# Designing a minibinder for UPF0102 protein A3H36_05235

The target is UPF0102 protein A3H36_05235, from the Terrabacteria group.

Target sequence: MPHDRRLFGDAGERAAEHELVRRGMRVLARNARTRYGEIDLICHDGRGFVFVEVKTRRASSFVSALEAVDGLKLTRLTHLAEAWLALHGSRSANWRLAVLALTVSGGRATAELLDVEG

Starting binder: MKIKKLDRNYLKYTVDFTKIKNEKDFDNEVEKVSETQNGGELTPEEYKEDKKELRKQLYYLYQIVLIVLKLQ

Computed backbone of the complex, before any changes:
């Protein structure tokens, strides 16, 4: 149902925000846009900016969270981060990408945060 | 660039909501996840704040689980 899919995505992003706060991050922006597209969350962990893509999905097989992100998307997210930092006067700031994977199968939910090493 | 897993105890956890039948079960799960992920490294006040935030997080994870079960 379309309404259920919207609730699924919204709940995933809210769960992700709380996970990031629990990890000591301050959420600076949600659904931020640049000419390179959108990023789900932009945070700061006290040492630098963290650009977070949230992946919420139903697992029906053996697909791992690592398989959810491909290299082409990572290149786009890098350009997005650089553009956002430039627009906000923080071009020289420390920053990194992260993926928060929320996987649901049956009555079980798994959360996993993956840092991208650049 | 490479995706790198960090410490598993702090980065990954699983909750089985079918085992949560009441508020006591939910409270126990919150306690378990908070203790597991923090390894006893927090002060009592930090633990209180962690569990407060974790309750909100598990609420939204539960909503996702309900949606998945409904769509089956």
């Amino acid at each position: 149902m379309p309404h259920d899919r919207r609730l699924f995505g919204d709940a995933g992003e809210r769960a992700a925000e709380h996970e990031l706060v629990r990890r000591g991050m301050r959420v600076l922006a949600r659904n931020a846009r640049t000419r390179y597209g959108e990023i789900d969350l932009i945070c700061h962990d006290g040492r630098g900016f963290v650009f977070v893509e949230v992946k919420t999905r139903r697992a029906s097989s053996f697909v791992s969270a690592l398989e959810a992100v491909d290299g082409l998307k990572l290149t786009r997210l890098t350009h997005l981060a650089e553009a956002w930092l430039a627009l906000h006067g923080s071009r020289s700031a420390n920053w990194r990408l992260a993926v928060l994977a929320l996987t649901v199968s049956g009555g079980r939910a798994t959360a996993e945060l993956l840092d991208v090493e650049g | 660039m490479k995706i790198k897993k960090l410490d598993r105890n702090y980065l990954k956890y699983t909750v089985d909501f079918t085992k949560i039948k009441n508020e006591k079960d939910f409270d126990n799960e919150v306690e378990k996840v908070s203790e597991t992920q923090n390894g006893g490294e927090l002060t009592p006040e930090e633990y209180k704040e962690d569990k407060k935030e974790l309750r909100k997080q598990l609420y939204y994870l539960y909503q996702i689980v309900l949606i998945v079960l409904k769509l089956q």

All structures and outcomes here come from computation, not from experiment.

## 1. L42G

Problem: How does the binder loop replacement L42G compare with the starting design?

Solution: The calculation disfavors L42G. Neither residue makes lasting contact with the target, so the interface offers no explanation. Glycine may make the binder's own loop too flexible. Leucine stays.

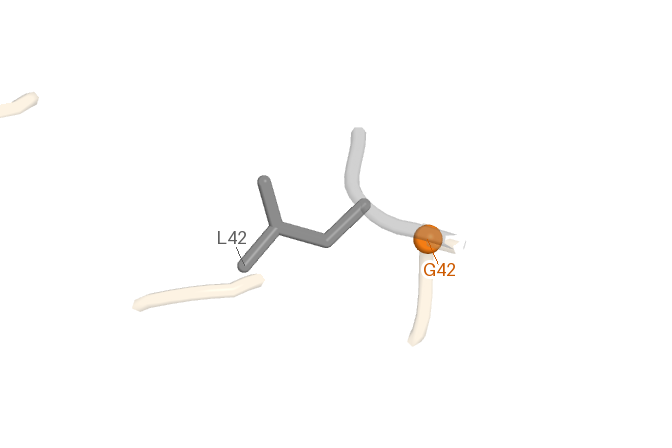
L42G, with no target residue near enough to draw; close-ups show the old side chain in gray, the new in orange and target residues in blue. Dashes in these pictures mark polar contacts in a single prediction; a bond that most other predictions lack is treated as absent in the text.

## 2. L71N

Problem: What does L71N do near the end of the binder's second helix?

Solution: The calculation is indifferent to L71N. Leucine rests against target R58, whereas the polar asparagine only grazes target D4 and R58. The leucine contact appears to matter little, but the replacement is not adopted.

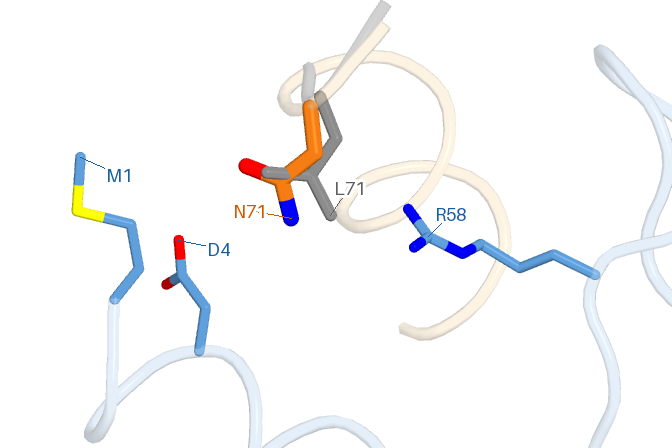
L71N with target M1, D4 and R58.

## 3. I3V

Problem: What follows from shortening a side chain in the binder's first strand with I3V?

Solution: I3V leaves the calculated result essentially unchanged. Isoleucine reaches target L66, V69 and L114, while valine keeps only L114. Binder Y60 also loses its hydrogen bond to target R14. The hydrophobic patch seems to tolerate a smaller occupant, though isoleucine stays.

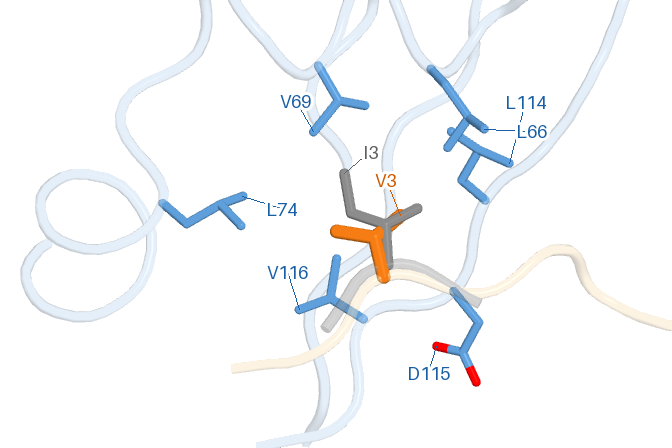
I3V with target L66, V69, L74, L114, D115 and V116.

## 4. F17A

Problem: How does F17A fare, just after the binder's second strand?

Solution: This design is disfavored by the calculation. Both residues form a backbone hydrogen bond with target G107. Elsewhere, binder I3 and V65 gain contacts and Y60 loses its bond to target R14. With the direct contact preserved, one possibility is that the phenyl ring supports the binder's own fold. It is retained.

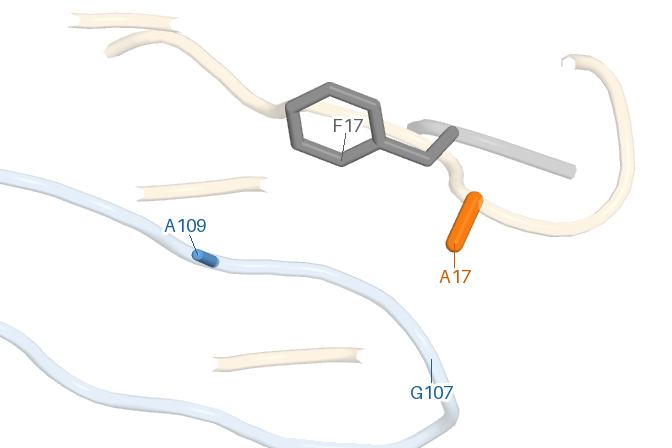
F17A with target G107 and A109.

## 5. D50S

Problem: What happens when D50S removes a negative charge from the binder's second helix?

Solution: The calculation disfavors D50S. Aspartate forms a salt bridge with target R22, which the short, neutral serine hardly reaches. Binder Q57 also loses its hydrogen bond to that arginine and its contact with target H18. The missing charge pair is the likely cost, and aspartate stays.

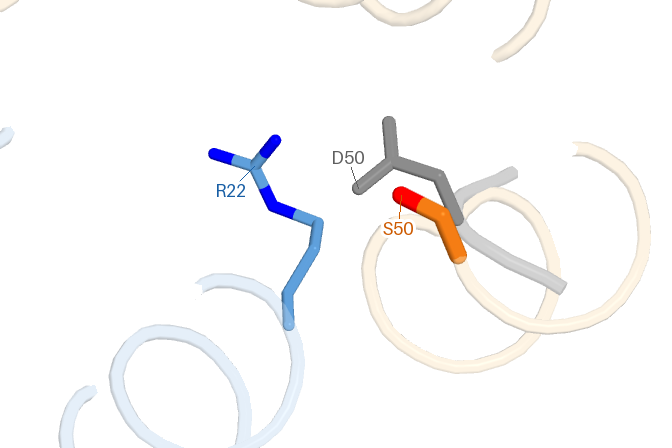
D50S with target R22.

## 6. M1L

Problem: What is the effect of M1L at the binder's N-terminus?

Solution: M1L is neither favored nor disfavored by the calculation. Methionine touches target G118, and leucine has no consistent partner. A contact between chain ends, which are often mobile, probably contributes little. The starting design remains the best design so far.

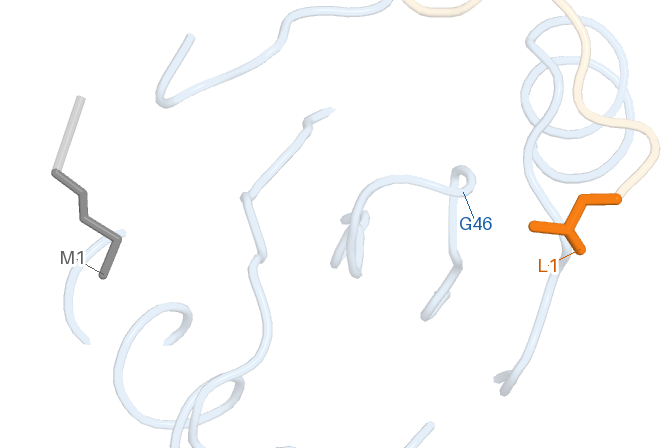
M1L with target G46, the old binder superimposed on the new pose.

## 7. Y13H

Problem: How does a smaller ring, Y13H, fare in the binder's second strand?

Solution: The calculation strongly favors Y13H. Histidine keeps the backbone hydrogen bond with target A111 but gives up tyrosine's packing against it. Binder Q57 loses its packing with target H18 and E19 and its hydrogen bond to target R22.

These losses do not explain the gain. The compact, polar ring may simply fit better beside the charged target residues E19 and R22. This becomes the best design so far, and H13 is carried forward.

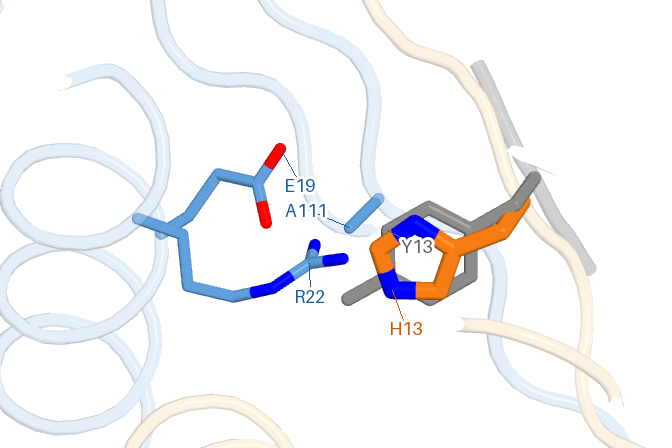
Y13H with target E19, R22 and A111.

## 8. L11M

Problem: What does L11M change in the loop between the binder's strands?

Solution: The calculation finds little difference between L11M and the best design so far. Both side chains lie against target R23. Methionine adds backbone hydrogen bonds to target R23 and L113, without evident benefit. Either hydrophobic residue seems adequate, and leucine stays.

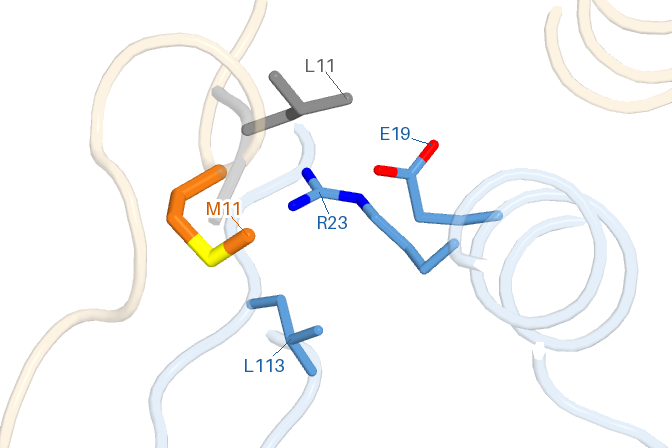
L11M with target E19, R23 and L113.

## 9. H13R

Problem: How does a long, positive side chain fare in the binder's second strand with H13R?

Solution: H13R is disfavored by the calculation. Arginine keeps the backbone bond to target A111 and adds a salt bridge with target E19, while binder Q57 regains the contacts it lost with Y13H. However, the new charge sits near target R22 and R23, and repulsion may outweigh the salt bridge. Histidine, smaller than tyrosine or arginine and usually neutral, is kept.

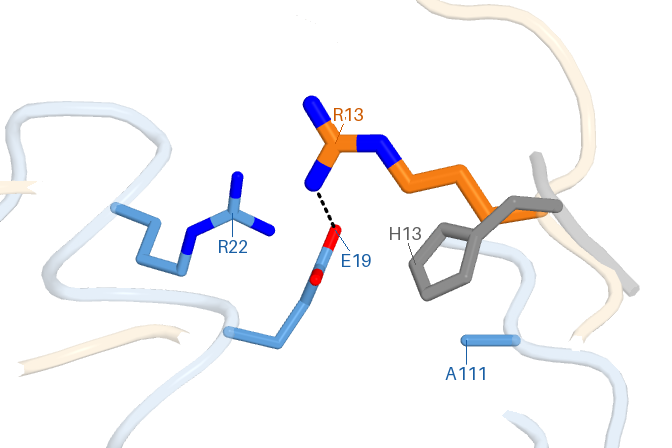
H13R with target E19, R22 and A111.

## 10. D7Y

Problem: What comes of placing an aromatic ring in the loop between the binder's strands with D7Y?

Solution: The calculation strongly disfavors this design. Aspartate has no regular target partner, whereas tyrosine leans on target E117. Binder M1, R8 and N9 gain contacts, but binder K2 loses its backbone bond with target E117, and binder I3 loses target V69 and L114. The ring appears to rearrange this segment at the expense of strand pairing. Aspartate stays.

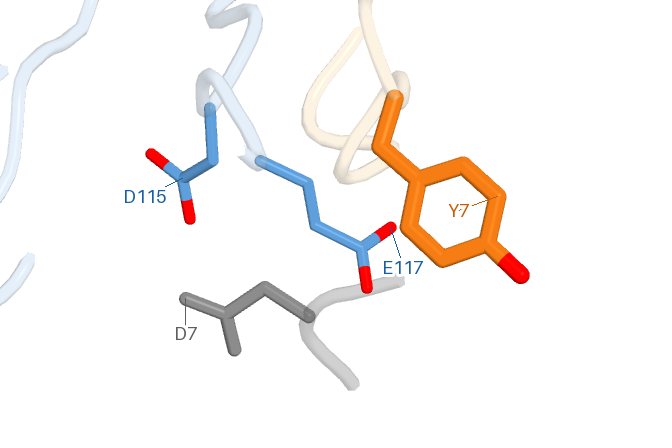
D7Y with target D115 and E117, the old binder superimposed on the new pose.

## 11. I67H

Problem: How does I67H perform late in the binder's second helix?

Solution: I67H is disfavored by the calculation. Isoleucine covers target L7 and F8, while histidine retains only F8. Binder V68 picks up target F8, and binder I3 loses target L114. A polar ring is probably a poorer match for this oily surface, so isoleucine is retained.

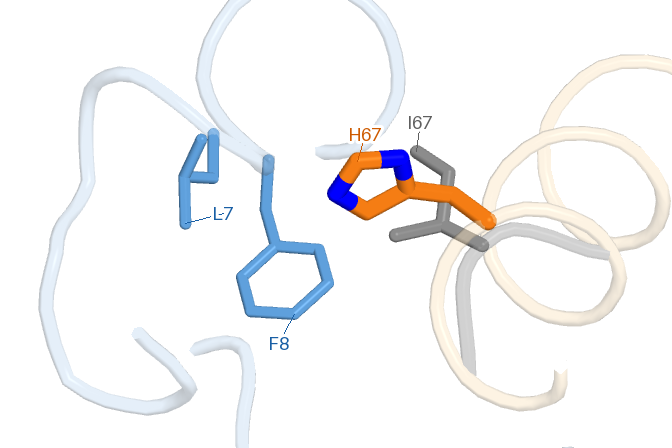
I67H with target L7 and F8.

## 12. L54Q

Problem: What does the polar replacement L54Q do in the binder's second helix?

Solution: The calculation weighs heavily against L54Q. Leucine lies against target R22, and glutamine keeps that contact while adding a hydrogen bond. The contacts alone do not account for the decline. Leucine may better shield the arginine's hydrocarbon stem or support the binder's core, and it stays.

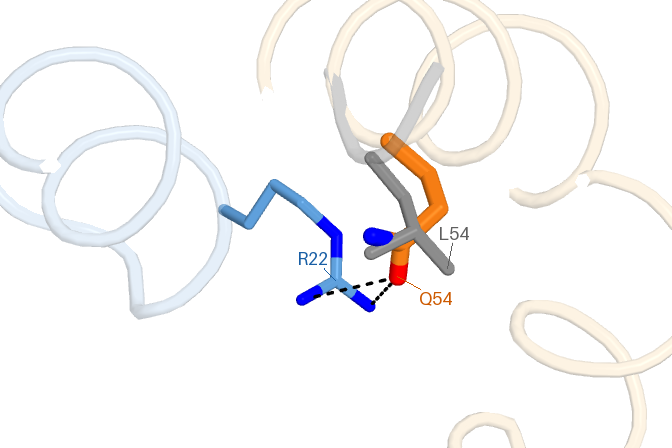
L54Q with target R22.

## 13. D16L

Problem: How does D16L fare at the end of the binder's second strand?

Solution: This design is strongly disfavored by the calculation. In the best design so far, aspartate touches target R108 and forms a salt bridge with it. With leucine, the binder cannot be placed reliably, so its contacts are unknown. Losing the charge pair is a plausible cause. Aspartate is kept.

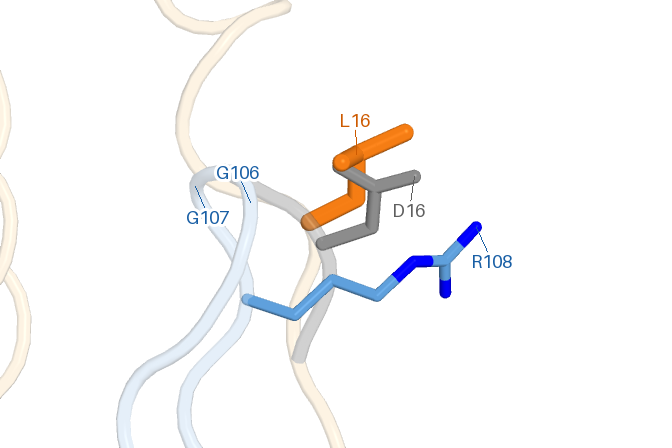
D16L with target G106, G107 and R108.

## 14. Q57K

Problem: What results from adding a positive charge midway along the binder's second helix with Q57K?

Solution: The calculation strongly disfavors Q57K. Glutamine sits against target A15 and hydrogen bonds to target E19. Lysine could in principle pair with that glutamate, but no dependable arrangement of the complex emerges. Its charge may be hard to accommodate so near target R22. Glutamine stays.

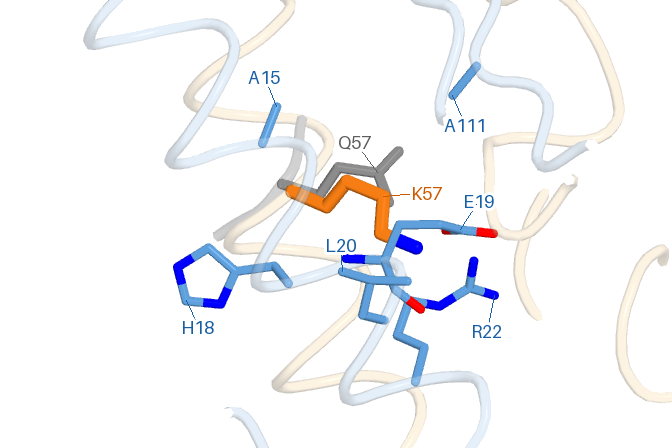
Q57K with target A15, H18, E19, L20, R22 and A111, the variant superimposed on the earlier design's pose.

## 15. Y10F

Problem: What happens when Y10F removes a hydroxyl from the loop between the binder's strands?

Solution: Y10F is strongly disfavored by the calculation. Tyrosine only brushes target R23, whereas phenylalanine settles against target L114. The contacts do not explain so large an effect, although the changed partner suggests that the loop shifts. Tyrosine is retained.

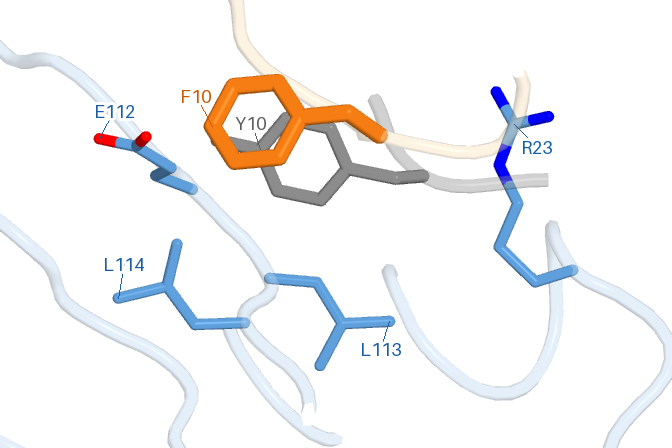
Y10F with target R23, E112, L113 and L114.

## 16. L54M

Problem: How does a different hydrophobic side chain, L54M, fare in the binder's second helix?

Solution: The calculation disfavors L54M, though less than it does L54Q. Methionine still contacts target R22. Binder H13 gains packing with target A111, while binder K2 loses its backbone bond with target E117. Together, the replacements at position 54 suggest that both nonpolar character and leucine's branched shape matter. Leucine stays.

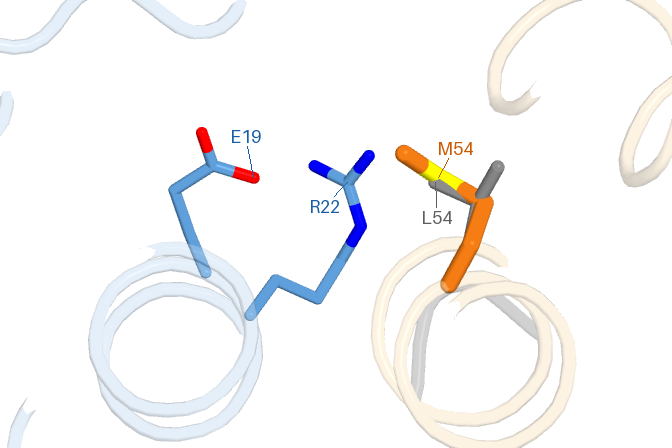
L54M with target E19 and R22.

## 17. I64M

Problem: What does a longer, unbranched side chain do in the binder's second helix with I64M?

Solution: I64M is favored by the calculation. Isoleucine contacts target F8, A11, T56 and V104, and methionine keeps these while also reaching target G12 and L102. Binder L61 gives up target L102, but binder V65, V68 and L71 gain target V104, F8 and D4, respectively. The flexible side chain probably fills the pocket between the target's helix and sheet more fully. M64 is carried forward.

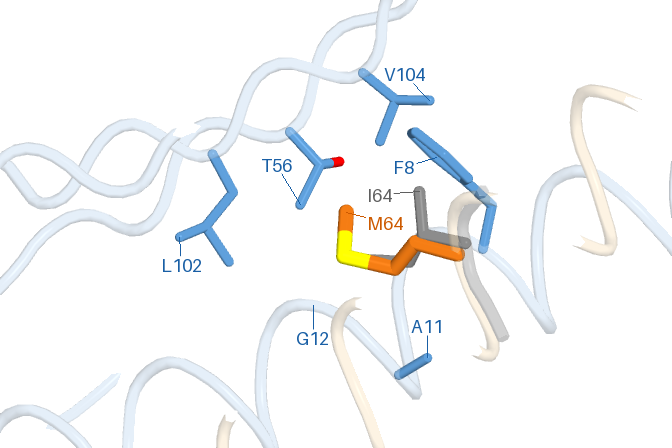
I64M with target F8, A11, G12, T56, L102 and V104.

## What this target wants from a binder

The best design overall combines Y13H and I64M. The calculation strongly favors it over the start and predicts its interface with confidence.

Final binder: MKIKKLDRNYLKHTVDFTKIKNEKDFDNEVEKVSETQNGGELTPEEYKEDKKELRKQLYYLYQMVLIVLKLQ

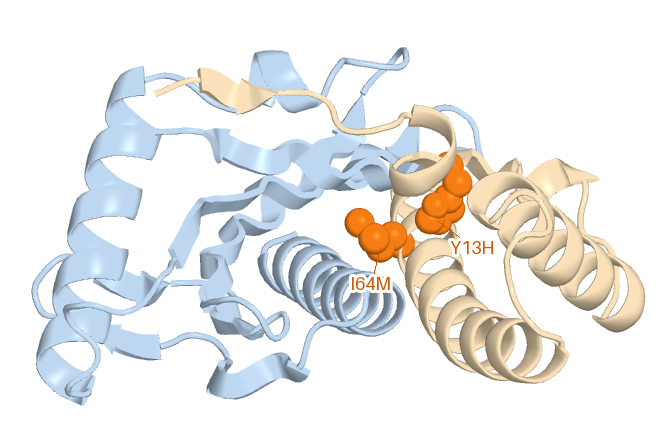
The whole final complex, with the target in pale blue, the binder in pale orange and the replaced side chains, H13 and M64, as orange spheres.

The predictions favor a binder that pairs its backbone with the target's sheet and lays a helix alongside. Binder K2, K4, L11, H13, V15 and F17 make backbone hydrogen bonds along target G107 to E117. Side chains here matter too: the calculation prefers histidine at 13 and phenylalanine at 17, and retains D7 and Y10 in the loop despite their sparse contacts.

On the binder's helix, the predictions favor methionine at 64 for the pocket lined by target F8, L102 and V104, and isoleucine at 67 over target L7 and F8. Binder Y60, L61, V65 and V68 complete this face, though none is tested by replacement. Toward target E19 and R22, the preferred residues are leucine at 54 and neutral glutamine at 57. Aspartates at binder positions 50 and 16 complement target R22 and R108. Binder positions 1, 3, 11 and 71 tolerate the replacements tried.

The predictions argue against removing those aspartates, adding positive charge at binder 13 or 57, placing polar side chains at 54 or 67, or putting glycine at 42. A new hydrogen bond or salt bridge does not by itself improve predicted binding, as L54Q and H13R show.